# Changing a nanobody's loops against a Vibrio YacL family protein

A glutamine on a strand of the target, a YacL family protein from Vibrio, lay where two loops of the starting nanobody converged, and its backbone was hydrogen bonded to one of them. All structures here were computed rather than measured, and every statement about binding is a prediction drawn from a model of the interface.

Target sequence: MEYEFTRNIFLGEYYVRCEMGYEVVARWLQEEIATSSDKIEQINEIISQSKSNPTKTFQYLGQEISVVFEDGEVLIRENCTGQPLELEEDFSIYESESESSCGLVDFESFLASWSEFIR

Starting nanobody: QVQLQESGGGLVQAGGSLRLSCAASGTIVRINIMGWYRQAPGKEREFVATIKILGKTNYADSVKGRFTISRDNAKNTVYLQMNSLKPEDTAVYYCAVDRLKGNVGAETERYWGQGTQVTVSS

The predicted pose of the binder on its target:
Amino acid sequence: MEYEFTRNIFLGEYYVRCEMGYEVVARWLQEEIATSSDKIEQINEIISQSKSNPTKTFQYLGQEISVVFEDGEVLIRENCTGQPLELEEDFSIYESESESSCGLVDFESFLASWSEFIR
Amino acid sequence: QVQLQESGGGLVQAGGSLRLSCAASGTIVRINIMGWYRQAPGKEREFVATIKILGKTNYADSVKGRFTISRDNAKNTVYLQMNSLKPEDTAVYYCAVDRLKGNVGAETERYWGQGTQVTVSS
Repeated sequence: MEYEFTRNIFLGEYYVRCEMGYEVVARWLQEEIATSSDKIEQINEIISQSKSNPTKTFQYLGQEISVVFEDGEVLIRENCTGQPLELEEDFSIYESESESSCGLVDFESFLASWSEFIR
Repeated sequence: QVQLQESGGGLVQAGGSLRLSCAASGTIVRINIMGWYRQAPGKEREFVATIKILGKTNYADSVKGRFTISRDNAKNTVYLQMNSLKPEDTAVYYCAVDRLKGNVGAETERYWGQGTQVTVSS
């Protein structure tokens, strides 16, 4: 996965761009994590736990985009956020999904590069 | 709450094939593992196959090479293709799913279907 980080010093903003097919990863980092050190620490702890427990599935559920850690791979995907709170079965198939996956090592490097960039 | 509906069971001659289906409904967000278990008369329920959200599969030795598990995440449905069936495969087959609890972590809870009968005659 190729990526680029940009800082607009005049607006005080950070921008994330990822290669085609990984747009959801860029959105997740920029919109769900941003510069939150607490969230970055939580994800680094999950990465550590996933390495120690490779047969377990871990998740980080975001507001609109969530991350799943499983078997040395990472899935980043949009939630089913348009679904009502009720239990109607028809809405179980009513979802808008955009997703990408990468290796855990690549994901860890991506997050570490972001942490370095926003210092 | 997750509800599971199995289908596809029945009577088949030895060497035949069946395809089981299990559709999950209700609060199906965060289902991470879907699987099949079976229980023959007078025996304990035993593991048959599981498939994780990213597609990794695991099989009991007694069914490897004959059974294939697959899932359709968009439909929240798991399938078990059973080929080269033997009389010892006769059992009630149960669908099970593990759902992740909370927003962060790996804690799960398990939900079971009602079961579907598979009978293999010689």

Numbering runs sequentially along each chain, not by an antibody scheme. At the start, the nanobody's CDR3 ran beside the target strand bearing that glutamine, Q59, while CDR1 rested against the same strand. CDR2 met target V68, L75 and the acidic E70, D71 and E73. Each variant was made from, and compared with, the best design so far, called the parent.

## K52->R/A106->P

Predicted affinity decreased with K52->R/A106->P. In the parent, binder K52 formed a salt bridge with target D71, lay against E70 and donated a hydrogen bond to the T55 backbone. Binder A106 touched target K56 and F58.

The variant could not be placed reliably, so its contacts were unknown. Arginine keeps the charge but alters its geometry, while proline restricts the backbone, and either could have contributed.

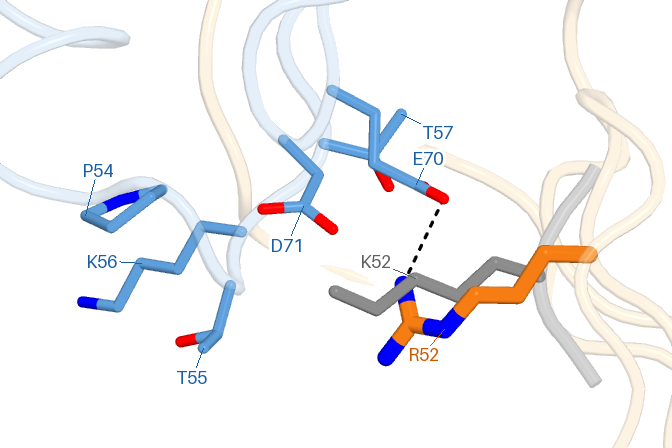
K52->R is shown with the old side chain in gray, the new one in orange and target residues, including T55, E70 and D71, in blue. Only one of the repeated predictions is pictured each time, with dashes for its possible hydrogen bonds; the text goes by what most predictions agree on, which may be fewer bonds.

## L100->N/K101->H

The CDR3 changes L100->N/K101->H decreased predicted affinity. Binder L100 had rested on target T57 and Q59, whereas binder K101 only grazed Q59. No dependable pose emerged, leaving it unclear whether the shorter, polar asparagine or the reduced positive charge mattered more.

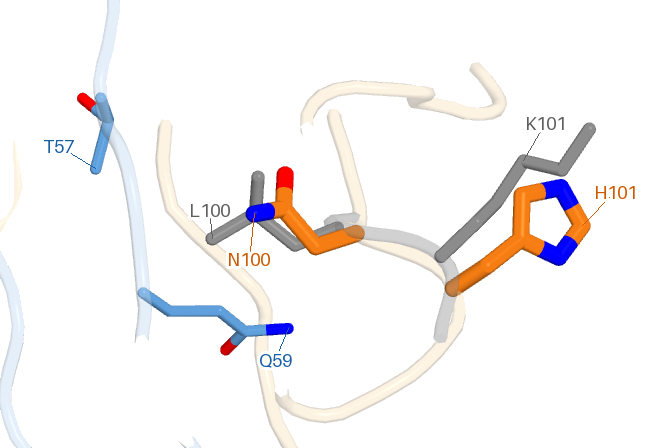
L100->N/K101->H is laid onto the parent's pose beside target T57 and Q59.

## K56->N/G102->A

With K56->N/G102->A, predicted affinity fell. The binder's K56, in CDR2, had just reached target D71, and its G102 had made a backbone hydrogen bond to target Q59. The new arrangement was uncertain. Glycine allows backbone angles that alanine disfavors, so strain in CDR3 was one possibility, and lost charge near the acidic patch was another.

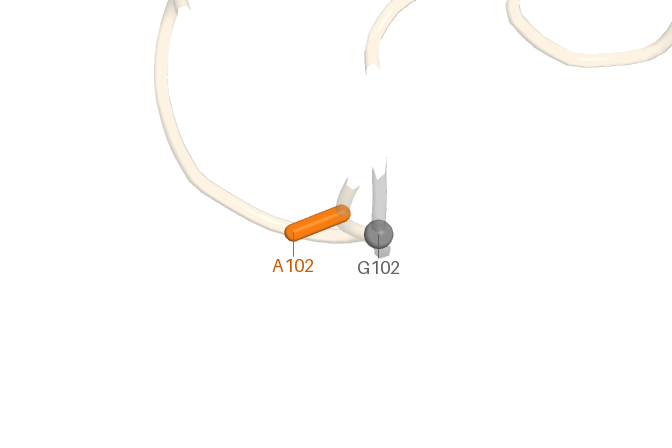
G102->A is shown with no target residue close enough to be drawn.

## K52->A/I53->K

A decrease in predicted affinity followed K52->A/I53->K. Alanine lacks the amine that had linked binder K52 to target T55 and D71, and lysine put a charge where binder I53 had met the nonpolar target V68. Moving the charge along by one residue plausibly suited neither position, although there was no trustworthy pose to confirm this.

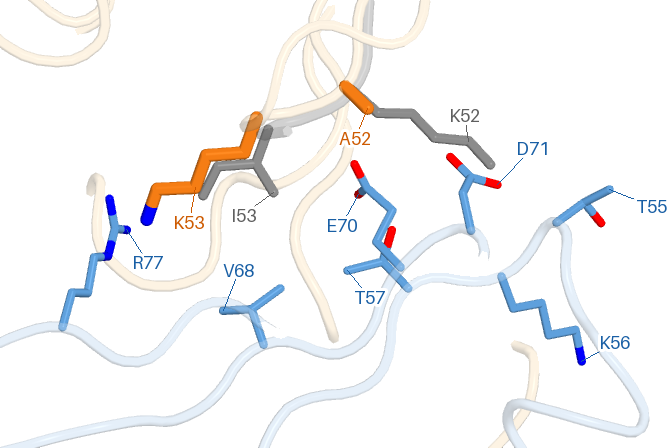
K52->A/I53->K is overlaid on the parent's pose near target T55, V68, E70 and D71.

## L54->N/K56->Q

The pair L54->N/K56->Q lowered predicted affinity. Binder L54 had nestled among target E70, E73 and L75, with its backbone hydrogen bonded to E70. Leucine can cover both another leucine and the carbon stems of glutamates, a job for which asparagine is poorly suited. Glutamine at binder position 56 also removed a charge near target D71. Both explanations remained inferences, since the variant's placement was unresolved.

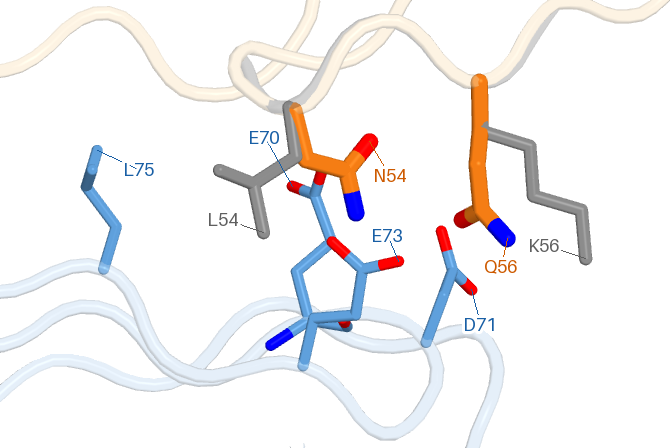
L54->N/K56->Q is superimposed on the parent's pose with target E70, D71, E73 and L75.

## I28->V/A106->I

Predicted affinity decreased for I28->V/A106->I. Binder I28, in CDR1, had no lasting contact with the target, while binder A106 sat against target K56 and F58. A branched isoleucine may have crowded the space that held a methyl group, but the model gave no firm pose and the two changes were not separated.

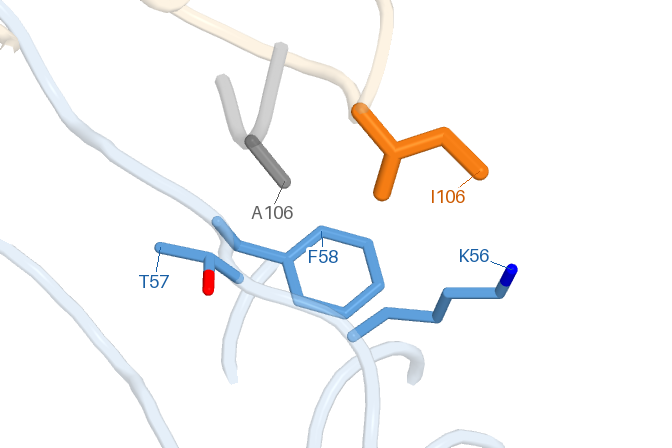
A106->I is shown beside target K56, T57 and F58.

## K52->R/I53->A

Combining K52->R/I53->A decreased predicted affinity. Alanine removed most of the binder side chain that had covered target V68, and arginine reshaped the charged group that had met target T55 and D71. Lost nonpolar packing was a reasonable explanation, though the new contacts could not be established.

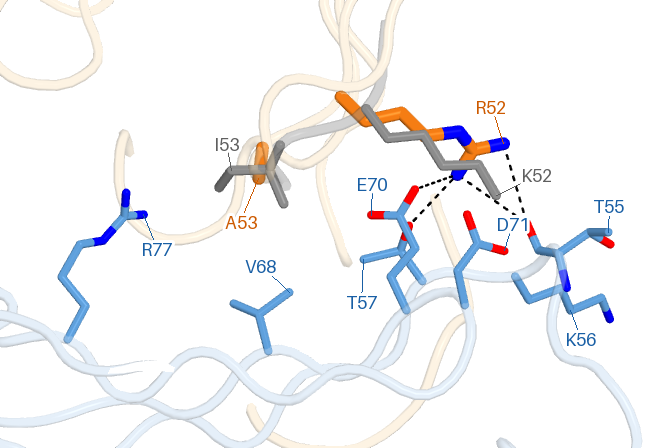
K52->R/I53->A is shown among target residues including T55, V68, E70 and D71.

## L54->P/G102->Y

The variant L54->P/G102->Y had lower predicted affinity than the parent. Both original binder residues had made backbone hydrogen bonds, L54 to target E70 and G102 to target Q59. Proline has no amide hydrogen and tyrosine lacks glycine's flexibility, so either loop might have been distorted. The modeled complex was too uncertain to tell.

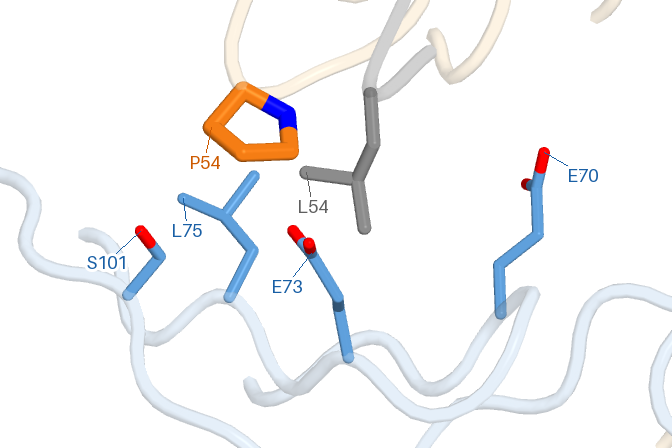
L54->P is shown with target E70, E73, L75 and S101.

## L54->R/K101->Y

Predicted affinity went down with L54->R/K101->Y. Arginine might seem a natural partner for target E70 and E73, but the binder leucine it replaced had also touched target L75. Binder K101 had only brushed target Q59.

No reliable pose was found. Every replacement of L54 had accompanied a decrease, suggesting that its nonpolar shape mattered, although each came with a second change. The starting design remained the parent.

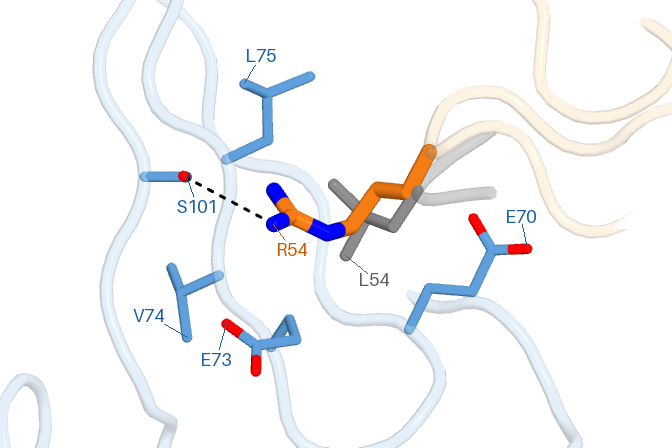
L54->R is shown near target E70, E73, V74 and L75.

## R30->I/L100->Q

Predicted affinity was essentially unchanged by R30->I/L100->Q. The nanobody shifted on the target. Binder R30 had lain against target Q59 and L61, whereas I30 met target S66, V68 and R77. Binder Q100 replaced leucine's packing with hydrogen bonds to the target's T57 backbone and Q59.

Elsewhere, binder V29 gained contacts with target R77 and N79, and binder N32 gained a hydrogen bond to target Q59. In exchange, the hydrogen bonds from binder L54 to target E70 and from binder N103 to target L61 disappeared, and binder V104 left target Y60. Gains and losses apparently balanced, and the parent was kept.

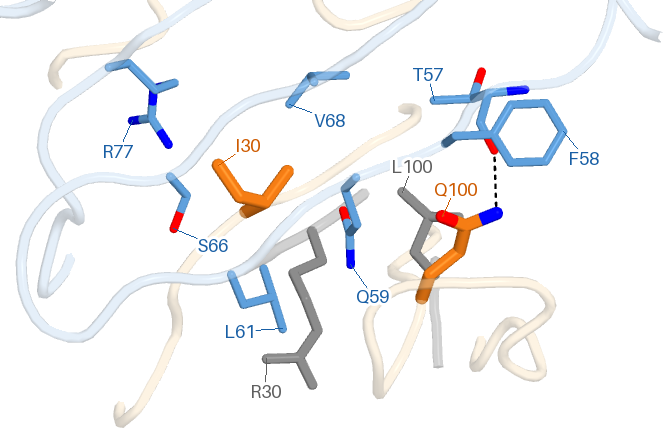
R30->I/L100->Q is shown with target T57, Q59, L61, S66, V68 and R77.

## I28->S/K56->R

With I28->S/K56->R, predicted affinity increased greatly. Where binder K56 had scarcely reached target D71, R56 lay against it and formed a salt bridge. Binder L54 also gained contact with target V68.

Arginine's longer reach and broad guanidinium group suit a carboxylate and may have seated CDR2 more firmly. Binder position 28 made no persistent contact before or after, so R56 was the likelier cause, though it was not tested alone. Both changes were carried forward.

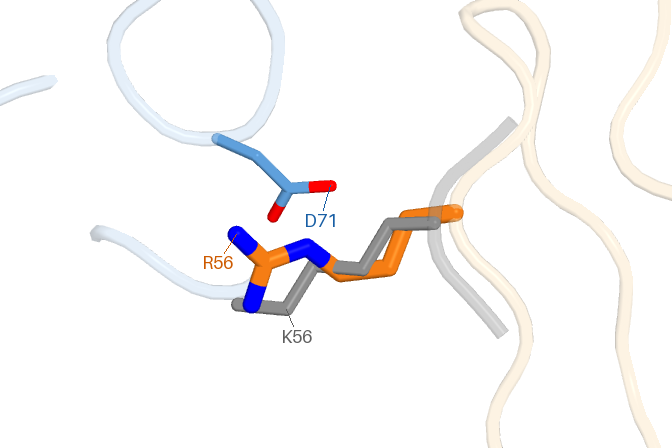
K56->R is shown beside target D71.

## R30->K/L100->A

The changes R30->K/L100->A increased predicted affinity. In the new parent, binder R30 formed a salt bridge with target E99 but also lay near the positive target R77. K30 kept the bridge without that close approach, probably easing repulsion.

Binder A100 gave up leucine's packing on target T57 and Q59 and only skimmed Q59 and L61. The hydrogen bond from binder G102 to target Q59 was lost too, as was the contact of binder A106 with target K56. The pair came out ahead despite these losses, and this variant became the parent.

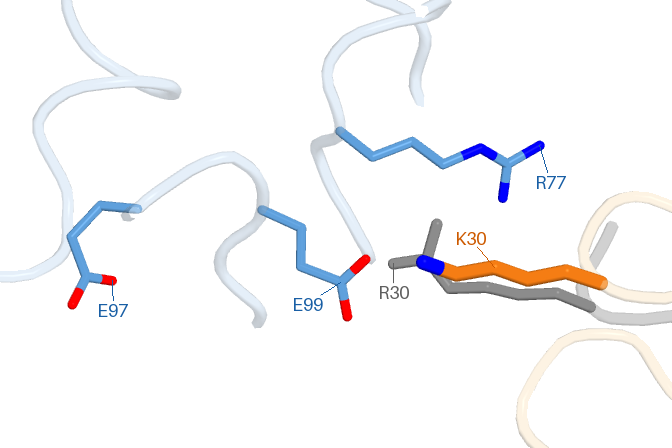
R30->K is shown with target R77, E97 and E99.

## K52->T/G105->P

A large decrease in predicted affinity came with K52->T/G105->P. Threonine is short and uncharged, so it could not reproduce the salt bridge from binder K52 to target D71. Binder G105 had paired backbone to backbone with target Q59, an arrangement that proline could readily disrupt. The variant had no credible pose, perhaps because CDR2 and CDR3 were disturbed together.

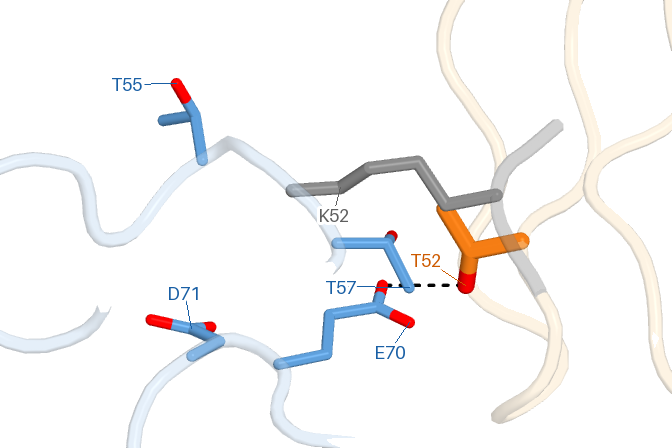
K52->T is shown near target T55, T57, E70 and D71.

## K52->R/R56->N

Predicted affinity held about level with K52->R/R56->N. Both salt bridges to target D71 disappeared. However, binder R52 kept the hydrogen bond to the target T55 backbone and lay against T55 and E70, while binder N56 hydrogen bonded to target E70 and still touched D71. Binder I53 gained contact with target T57.

These contacts seemed to compensate, which cautioned against blaming R52 or N56 alone for the earlier decreases. The parent was retained.

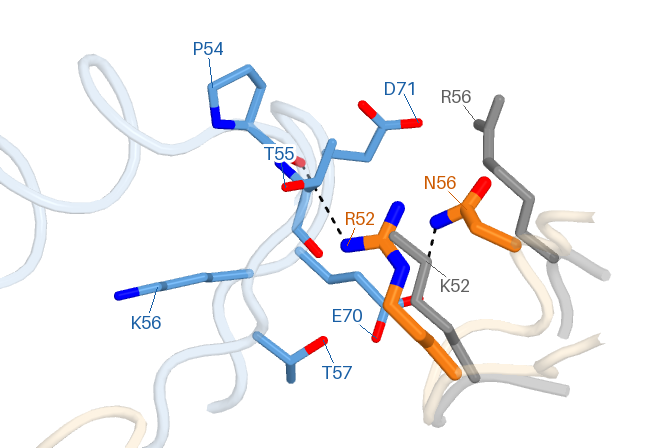
K52->R/R56->N is shown with target residues including T55, T57, E70 and D71.

## I33->G/G105->T

The pair I33->G/G105->T sharply decreased predicted affinity. Binder T105 preserved the backbone hydrogen bond with target Q59. Binder G33 lost isoleucine's faint contact with target T57, and binder L54 slipped off target V68. These modest differences did not explain so large a decrease. Glycine may have loosened CDR1, or threonine may have strained CDR3, and neither change was kept.

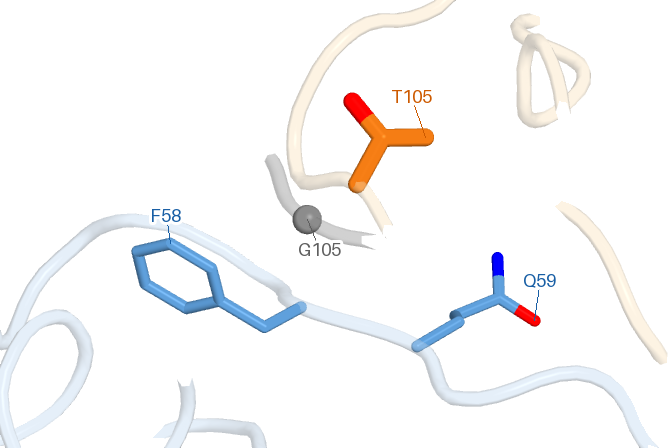
G105->T is shown beside target F58 and Q59.

## The final design and the target's preferences

The best design carried I28->S/R30->K/K56->R/L100->A. Its interface was modeled with confidence, and its predicted affinity was far above that of the start.

Final nanobody: QVQLQESGGGLVQAGGSLRLSCAASGTSVKINIMGWYRQAPGKEREFVATIKILGRTNYADSVKGRFTISRDNAKNTVYLQMNSLKPEDTAVYYCAVDRAKGNVGAETERYWGQGTQVTVSS

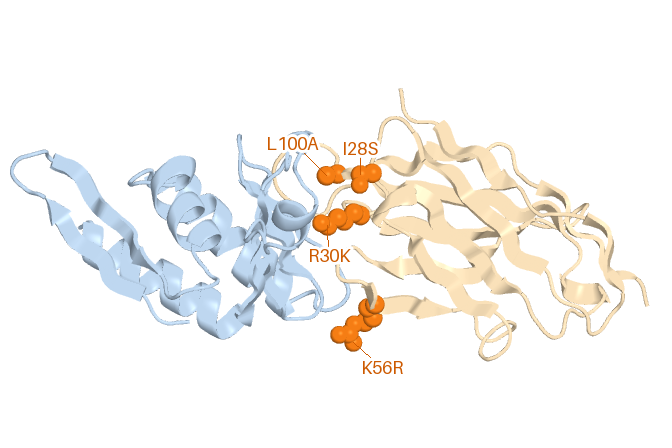
The final complex is shown with the target in pale blue, the binder in pale orange and the side chains that differ from the start as orange spheres.

The predictions favored a CDR2 with a nonpolar center and positive flanks. Binder I53 and L54 together covered target V68 and L75 while their backbones bonded to E70, and binder K52 and R56 both paired with target D71. An alternative with R52 and N56 did about as well. In CDR1, the favored design had lysine at position 30, reaching target E99 without crowding R77, against which binder I31 rested.

In CDR3, binder N103 and G105 paired with the backbones of target L61 and Q59. Binder V104 supplied nonpolar contact with target I46 and Y60, as did binder A106 with target F58, while position 100 did not need a large side chain.

Because changes always came in pairs, the warnings are tentative. The predictions disfavored variants that shortened binder K52, replaced the branched nonpolar residues at 53 and 54, put glycine at 33, or added bulk or proline at 102, 105 and 106.